# Side-chain requirements of a minibinder for a Rhizobium thioredoxin domain-containing protein

A surface that mixes hydrocarbon with polar and charged groups poses a double problem: a binder must bury the first without depriving the others of hydrogen-bonding partners. The site studied here, on a thioredoxin domain-containing protein from an unclassified Rhizobium, was of this kind. Its helices and adjoining loops placed alanine, leucine, proline and phenylalanine beside threonine, glutamine and arginine. All structures and effects on binding described here were computed, and none was measured.

Target sequence, possibly one domain of the protein: MAFAFCWLTLGAAAQADEWIHPGPALPHAQLVDQDDKDRSLDTLLRDRPVLVNFFFTGCQAVCPTQTAQLALLQAEIAKRQPLTGPQPLLLSVSLDPYGDTPASIRAYAERFGLVLGDKGNWLMLSGRQEELSAVWKAFDQDNGDPSQHASLFWIGHPTSKRWTRADVTTPPSVLLKLLTEATQ

Starting minibinder, 72 residues: SNRLEVLLRELASIIEYIEGLLSKARRELRRAPRNSEDAREIRRRIARLERHLAALRRIYREAERAYRESQQ

Predicted complex (target, then binder):
């Protein structure tokens, strides 16, 4: 009976995805951050490790888990002194262009005590649907339901074009390790 | 440290909310026909909620430790 072979393969499925290259084809997207400041994705994605996740402020369980993990990750990154090289950038991209205004995103951030902006190396981004949908498409390599993007962290480096995915319940220490590895 | 207090309060509120969603989903599962598509869908939702709850409780403990350390 070949059941033992199938069970062995299933037992290995609980890990972060393997590294892929060249990863998502990054779009030229013009977005707006939580402070109503214009942001070009090209400018943001220069020569630094990046974590990309997807959110909407009405999200019930997945987004609160993501947000809390990223808040702790941000704190863990800040404790690592002295830092060498560019600090990782956290990019949270909206799935709801109409509901996620800069004001709505700021209110969401206040609920969690988040430190957003260039000071925090964390931007929560919204924008026109055409611009946002280009980002959604670039990170949805299986053409799945766009709401499934909220279940994954994308970690990579735009220059090396090495990317991986991690489940949103992945601990901050593991996420930081992946961010460090992205430059290799 | 003030931001860690805000985070802890929000996490406690979310944990309580997720516990409520989980309780509701378990009641729905008891009403669903056994081995139905509806029952399988509810079980998947319960599993997702349980994973998030476990992660949120871990995050709460980590945030609580960080808060205590910042007071010393």
């Amino acid at each position: 009976m070949a059941f033992a072979f199938c069970w062995l393969t299933l037992g290995a499925a609980a890990q972060a995805d393997e590294w892929i290259h060249p990863g998502p084809a990054l779009p030229h997207a013009q977005l707006v951050d939580q402070d109503d400041k214009d942001r070009s994705l090209d400018t943001l994605l220069r020569d630094r490790p990046v974590l990309v996740n997807f959110f909407f402020t009405g999200c019930q369980a997945v987004c609160p888990t993501q947000t809390a993990q990223l808040a702790l990750l941000q704190a863990e990154i800040a404790k690592r002194q002295p830092l060498t090289g560019p600090q990782p950038l956290l990019l949270s991209v909206s799935l709801d262009p109409y509901g996620d205004t800069p004001a709505s995103i700021r209110a969401y951030a206040e609920r969690f005590g988040l430190v957003l902006g260039d000071k925090g190396n964390w931007l929560m981004l919204s924008g026109r649907q055409e611009e946002l949908s280009a980002v959604w498409k670039a990170f949805d390599q299986d053409n799945g339901d766009p709401s499934q993007h909220a279940s994954l962290f994308w970690i990579g480096h735009p220059t090396s074009k090495r990317w991986t995915r991690a489940d949103v319940t992945t601990p901050p220490s593991v996420l930081l390790k992946l961010l460090t590895e992205a430059t290799q | 440290s003030n931001r860690l207090e805000v985070l802890l309060r929000e996490l406690a509120s979310i944990i309580e909310y997720i516990e409520g969603l989980l309780s509701k989903a378990r009641r729905e599962l008891r009403r669903a026909p056994r081995n139905s598509e509806d029952a399988r869908e509810i079980r998947r939702r319960i599993a997702r909620l349980e994973r998030h709850l476990a992660a949120l409780r871990r995050i709460y403990r980590e945030a609580e430790r960080a808060y205590r350390e910042s007071q010393q």

In the starting model, the binder's first helix ran from the target's Gly113 and Val115, past Arg111, Phe112 and Pro64, to Gln60. Its second helix lay against the target's Val62, Thr65, Ala68, Gln69, Leu72 and Thr169. A script chose the mutations, all in the binder. Each variant was built on and compared with the template, the best design up to that point.

## 1. I14Y/Y17W

This pair of first-helix mutations was predicted to impair binding severely. The binder's Ile14 had rested against the target's Pro64 and Phe112, while its Tyr17 had packed and hydrogen-bonded with the target's Gln60. The variant could not be placed reliably on the target. Crowding by the larger rings was a plausible cause, but neither mutation could be blamed individually, and both were discarded.

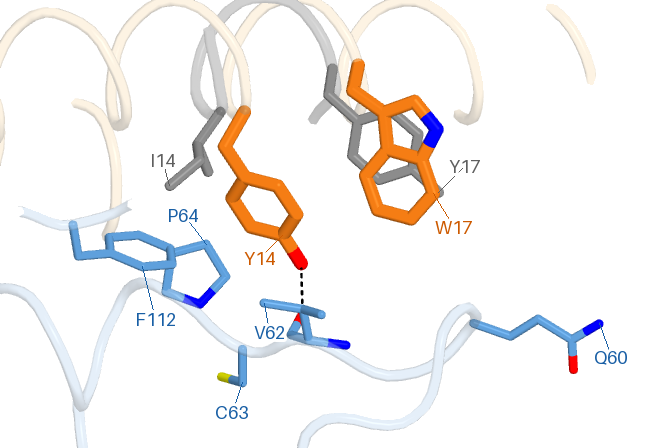
I14Y/Y17W near the target's Gln60, Pro64 and Phe112, with old side chains in gray, new ones in orange and target residues in blue. These views use one predicted model apiece and draw its polar contacts as dashes; the discussion ignores those that don't recur across predictions.

## 2. A63W

A large loss of binding was predicted for A63W, in the second helix. The binder's Ala63 had only grazed the target's Leu72, and with tryptophan there, no dependable model of the complex emerged. The light original contact probably did not signal room for an indole ring. Alanine was retained.

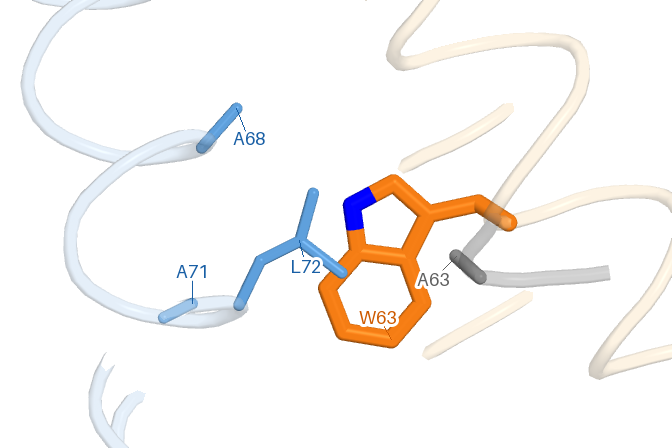
A63W beside the target's Ala68, Ala71 and Leu72.

## 3. R3F/V6T

Together, R3F and V6T were expected to hurt binding. Near the start of the first helix, the binder's Arg3 had hydrogen-bonded to the backbone of the target's Gly113 and leaned on Val115. Phenylalanine, unable to donate that bond, lay instead on the target's Ala71 and Ala75. Threonine at position 6 kept valine's contact with the target's Gly113 and added Phe112, while the binder's Glu62 lost the target's Leu72. The new packing apparently did not repay the losses, although the mutations were not tested separately. The template was unchanged.

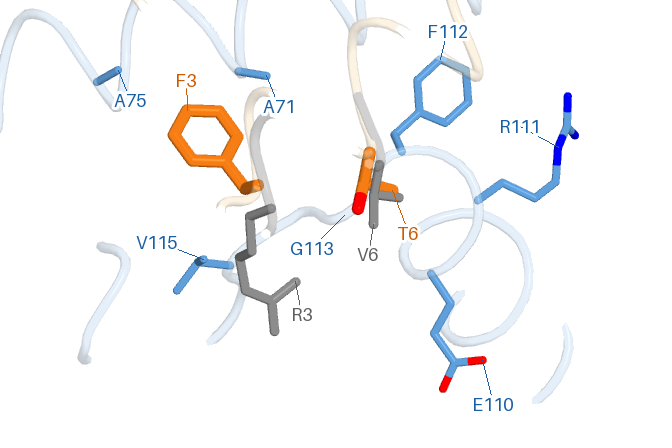
R3F/V6T with the target's Ala71, Ala75, Phe112, Gly113 and Val115.

## 4. E10L

Leucine at position 10 of the first helix was predicted to impair binding greatly. The binder's Glu10 had packed against the target's Arg111 and Phe112 and formed a salt bridge with the arginine. The variant's position on the target was uncertain. Leucine offers hydrocarbon but no carboxylate, so the lost charge pair probably contributed. The mutation was dropped.

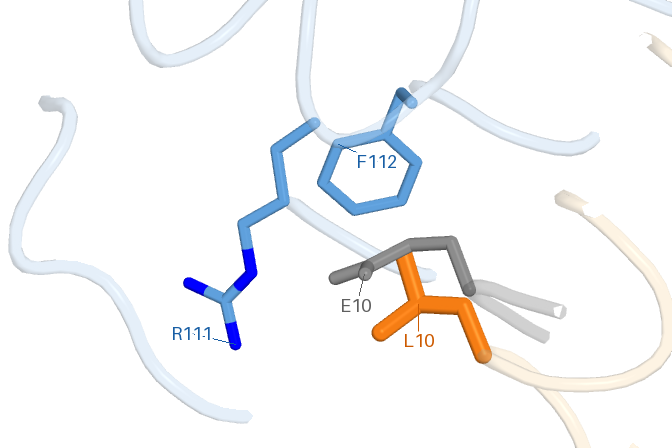
E10L next to the target's Arg111 and Phe112.

## 5. L11I/A55V

L11I/A55V, with one mutation in each helix, was predicted to improve binding and became the template. The binder's Leu11 had scarcely reached the target's Ala68, whereas isoleucine packed against it. At position 55, alanine's packing on the target's Thr169 gave way to light valine contacts with Thr65, Val168 and Thr169. The binder's Val6 also gained the target's Phe112, and its Leu7 gained Leu72. These modest changes in hydrocarbon shape may have seated the helices more snugly, but the credit belonged to the pair.

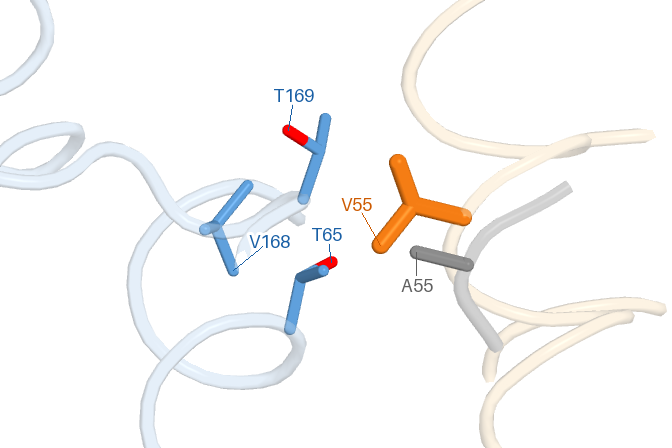
A55V with the target's Thr65, Val168 and Thr169.

## 6. L7F/L56K

Binding was expected to suffer heavily from L7F/L56K. In the first helix, the binder's Leu7 had occupied a hydrophobic patch formed by the target's Ala68, Ala71, Leu72 and Phe112. In the second, its Leu56 had lain on the target's Thr65. No trustworthy bound arrangement was found for the variant. A rigid ring may have overfilled the patch, or the lysine charge may have been too buried. Neither mutation was kept.

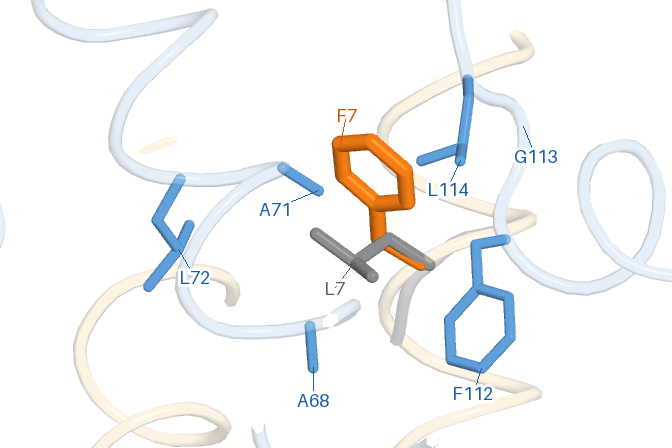
L7F, with the variant laid onto the template's pose, among the target's Ala68, Ala71, Leu72 and Phe112.

## 7. N2D

N2D left predicted binding essentially unchanged. Position 2 lay in a loop at the binder's amino terminus, where neither asparagine nor aspartate made lasting contact with the target. The added charge presumably had no partner, and the template stood.

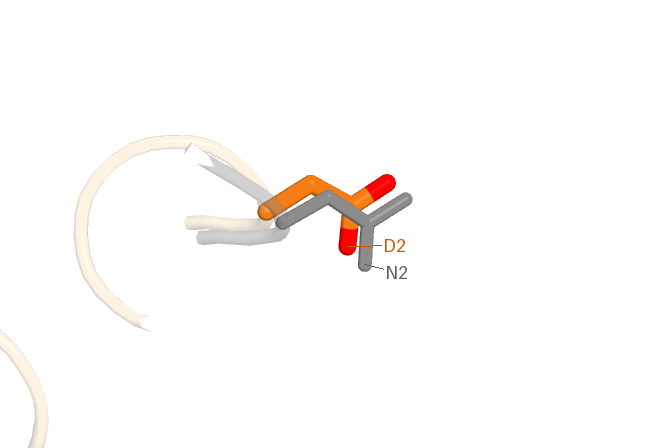
N2D, with no target residue close enough to be drawn.

## 8. V55A/L56F

These neighbouring second-helix mutations were predicted to impair binding markedly. Returning position 55 to alanine left a faint contact with the target's Thr65 and removed those with Val168 and Thr169. Phenylalanine at position 56 touched the target's Pro64 as well as the Thr65 that leucine had met. Wider contact from the ring thus did not ensure a better fit, though its effect could not be separated from the loss of valine. The variant was set aside.

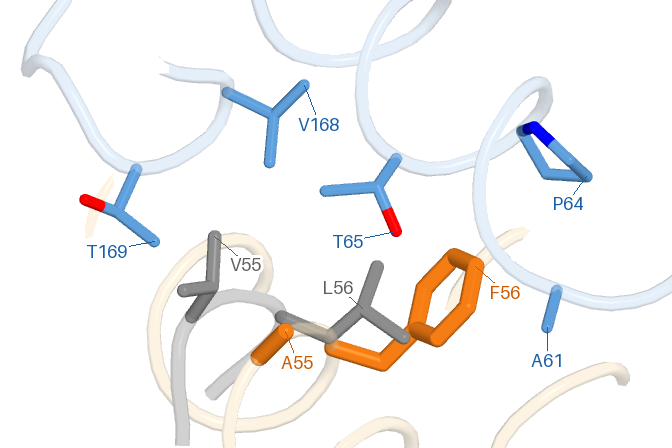
V55A/L56F with the target's Pro64, Thr65, Val168 and Thr169.

## 9. E10Y

E10Y was expected to hurt binding badly. It removed the glutamate that paired with the target's Arg111 and packed on Phe112, and the resulting complex could not be modelled with confidence. An aromatic ring can stack against arginine, but here it appeared to be no better a substitute for the carboxylate than leucine. The binder kept Glu10.

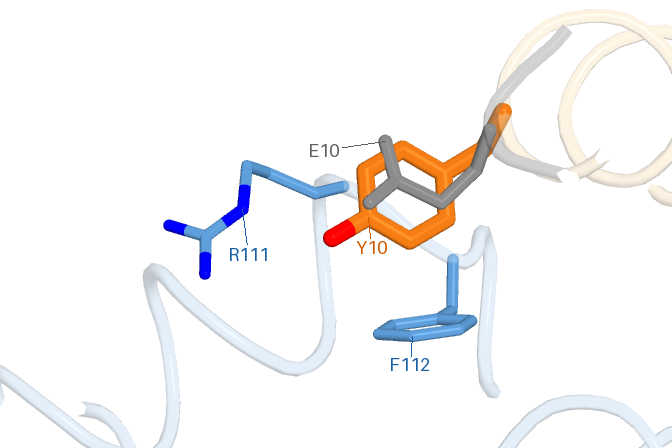
E10Y beside the target's Arg111 and Phe112.

## 10. H52E

An improvement in binding was predicted for H52E, which was carried forward as the new template. In the previous template, His52 of the second helix had packed only on the target's Val62. Glutamate lay against the target's Ala61, Val62 and Thr65 and hydrogen-bonded to Thr65, although the binder's Val6 lost the target's Phe112. The flexible side chain probably suited this mixed surface, covering hydrocarbon with its methylenes while its carboxylate reached the threonine.

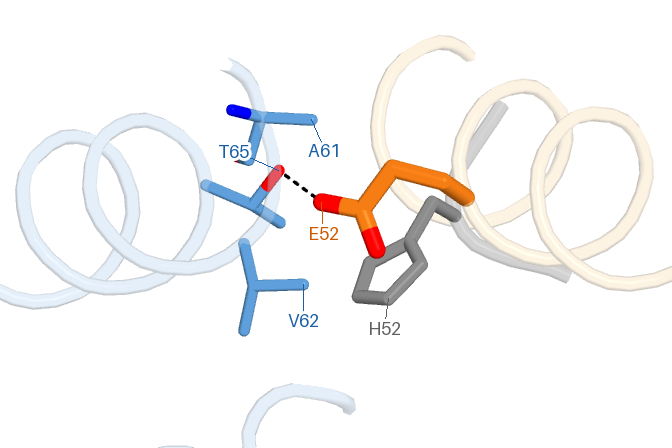
H52E with the target's Ala61, Val62 and Thr65.

## 11. E10A

Shortening the binder's Glu10 to alanine was predicted to impair binding, and the mutation was rejected. Alanine still touched the target's Phe112, but both the packing and the salt bridge with Arg111 disappeared. Because so small a residue was unlikely to clash, the result suggested that the arginine interaction itself mattered. The heavier penalties for leucine and tyrosine, on earlier templates, may have included a poor steric fit.

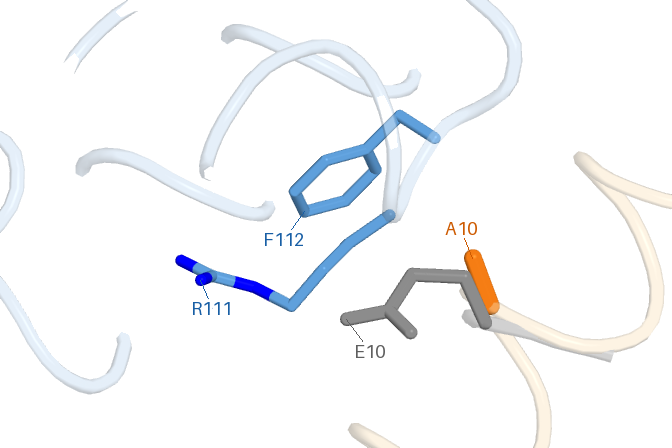
E10A near the target's Arg111 and Phe112.

## 12. Y17N

Y17N was expected neither to help nor to hurt appreciably. The binder's Tyr17 had packed and hydrogen-bonded with the target's Gln60, which the shorter asparagine merely brushed. This bond at the edge of the interface seemed to be worth little, perhaps because water could replace it. Tyrosine stayed in the template.

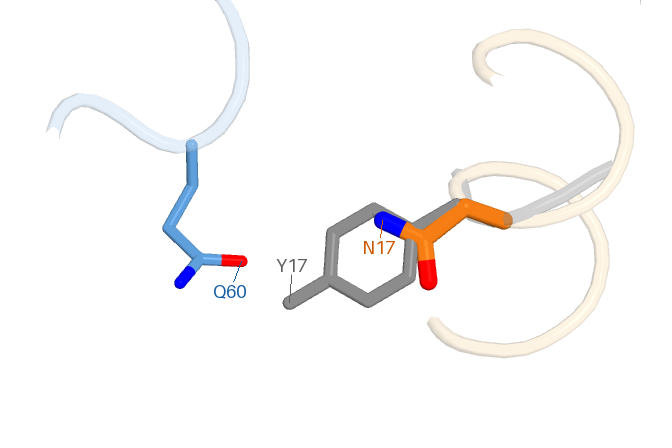
Y17N opposite the target's Gln60.

## 13. I59L

Predicted binding was about the same after I59L, in the second helix. Isoleucine had packed on the target's Ala68 and Gln69, and leucine extended this to Leu72 and Pro172. The binder's Val6 also regained the target's Phe112, and its Glu52 hydrogen-bonded to the backbone of the target's Val62. The contacts did not explain why these additions brought no gain. Either isomer appeared acceptable, and isoleucine remained.

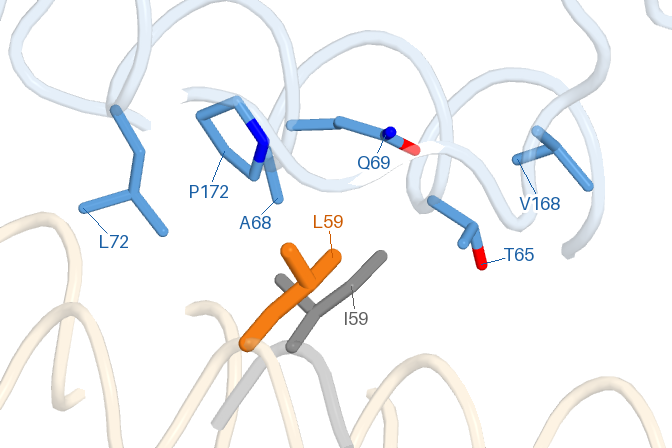
I59L among the target's Ala68, Gln69, Leu72 and Pro172.

## 14. Y17N/I59L

Combining Y17N with I59L had no clear effect on predicted binding. Asparagine again gave up tyrosine's hydrogen bond to the target's Gln60, leucine again added the target's Leu72 and Pro172, and the binder's Val6 met the target's Phe112. Two individually neutral mutations thus stayed neutral together, and the template was not replaced.

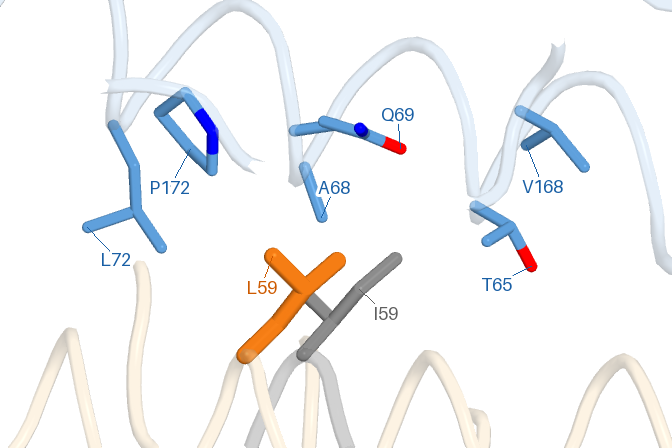
I59L in the double variant, with the target's Ala68, Gln69, Leu72 and Pro172.

## 15. G20R

G20R, in the first helix, made little difference to predicted binding. Neither glycine nor arginine engaged the target consistently. Arginine generally favours a helix more than glycine does, but no such benefit showed in the outcome, and the mutation was not adopted.

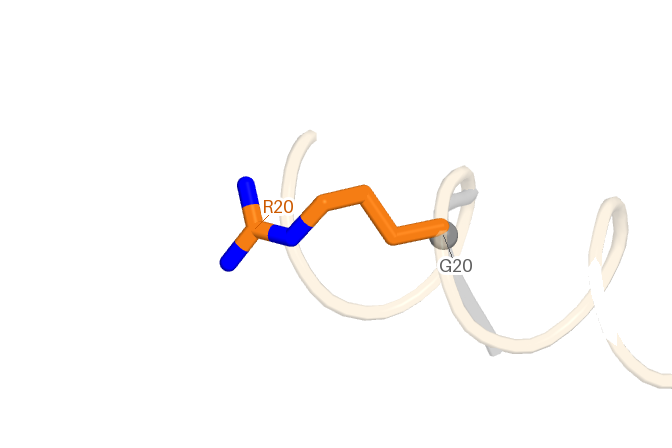
G20R, with no target residue near enough to be shown.

## 16. A63V

Valine at position 63 was predicted to impair binding sharply. The binder's Ala63 by now packed on the target's Leu72. Valine did so too, but the binder's Leu7 lost its own contact with that residue. Taken with A63W, this suggested that side chains larger than alanine disturbed the close approach of the helices to the target's Leu72. Alanine was kept.

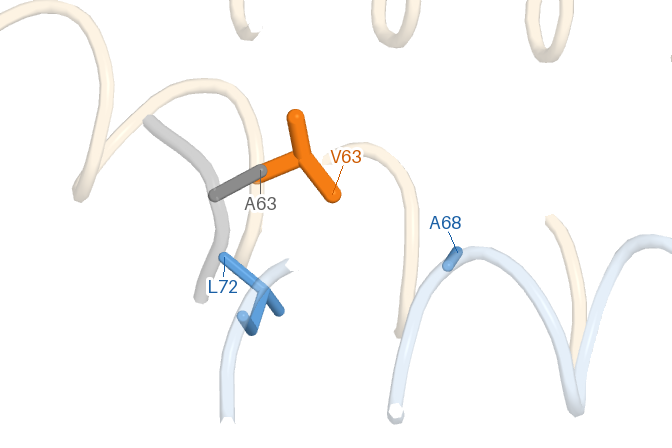
A63V with the target's Ala68 and Leu72.

## 17. L56Y

L56Y was expected to hurt binding. Where leucine had packed on the target's Thr65, tyrosine covered Ala61, Pro64 and Thr65 and hydrogen-bonded to the target's backbone at Ala61 and Thr65. The binder's Ile59 also gained the target's Thr65. However, its Ile14 lost the target's Pro64, its Tyr17 stopped packing on Gln60, and its Glu52 lost the hydrogen bond to Thr65. The ring seemed to win contacts at its neighbours' expense, and the template kept leucine.

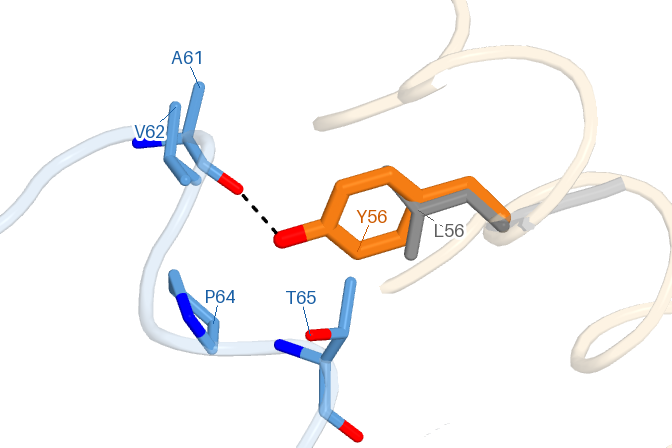
L56Y against the target's Ala61, Val62, Pro64 and Thr65.

## 18. Y17L/L56Q

A steep decline in binding was predicted for Y17L/L56Q. Leucine at position 17 exchanged tyrosine's interactions with the target's Gln60 for packing on Ala61. Glutamine at position 56 replaced leucine's packing on the target's Thr65 with a hydrogen bond, and the binder's Ile59 gained that threonine but lost the target's Ala68. Since position 17 had tolerated asparagine, the loss of the binder's Leu56 was the likelier cause, though it was not isolated. The variant was discarded.

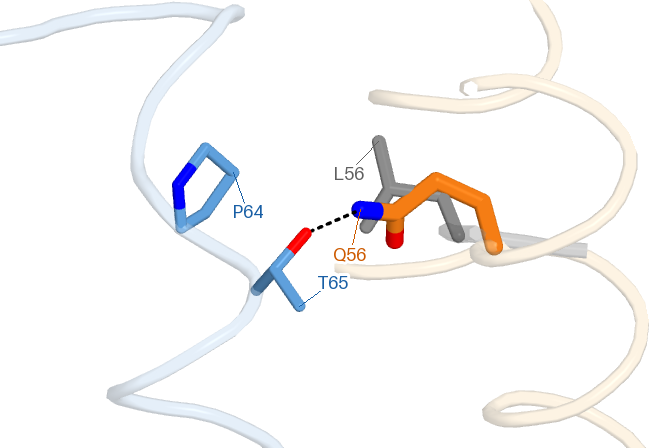
L56Q next to the target's Pro64 and Thr65.

## What the predictions favoured at this site

The best design carried L11I/H52E/A55V. It was predicted to bind far better than the starting design, and its interface was modelled with confidence.

Final sequence: SNRLEVLLREIASIIEYIEGLLSKARRELRRAPRNSEDAREIRRRIARLERELAVLRRIYREAERAYRESQQ

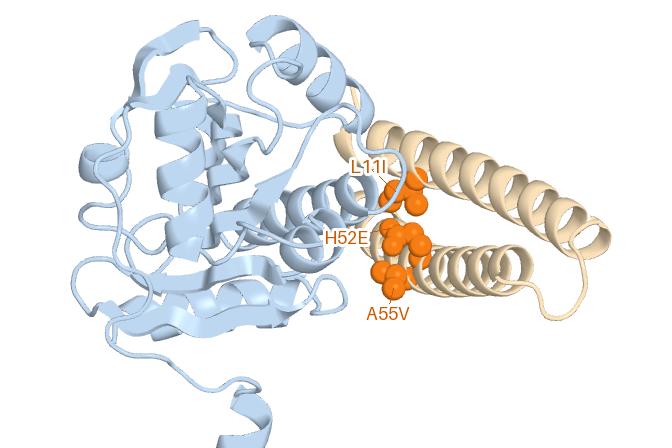
The final complex, with the target in pale blue, the binder in pale orange and side chains that differ from the start as orange spheres.

The predictions favoured an aliphatic core. In the first helix, Leu7 covered the target's patch at Ala68, Ala71, Leu72 and Phe112, Ile11 met Ala68, and Ile14 met Pro64 and Phe112. In the second, Val55 and Leu56 lay on the target's Thr65, and position 59 accepted isoleucine or leucine over its Ala68 and Gln69. The evidence at binder positions 7, 11, 14 and 55 came only from paired mutations. Position 63, facing the target's Leu72, favoured alanine over both larger residues tried.

Around this core, the predictions favoured glutamate at binder position 10, paired with the target's Arg111, and at position 52, hydrogen-bonded to its Thr65. The binder's Glu69 also formed a salt bridge with the target's Lys79, but its value was untested. Binder positions 2 and 20 tolerated the substitutions tried, and position 17 accepted asparagine.

The changes to avoid, on these predictions, were removing the carboxylate at position 10, enlarging position 63, and introducing aromatic rings into the core. Every variant that replaced the binder's Leu56 also fared worse, even when it made new hydrogen bonds. The modelled site favoured closely fitting aliphatic side chains flanked by well-placed carboxylates.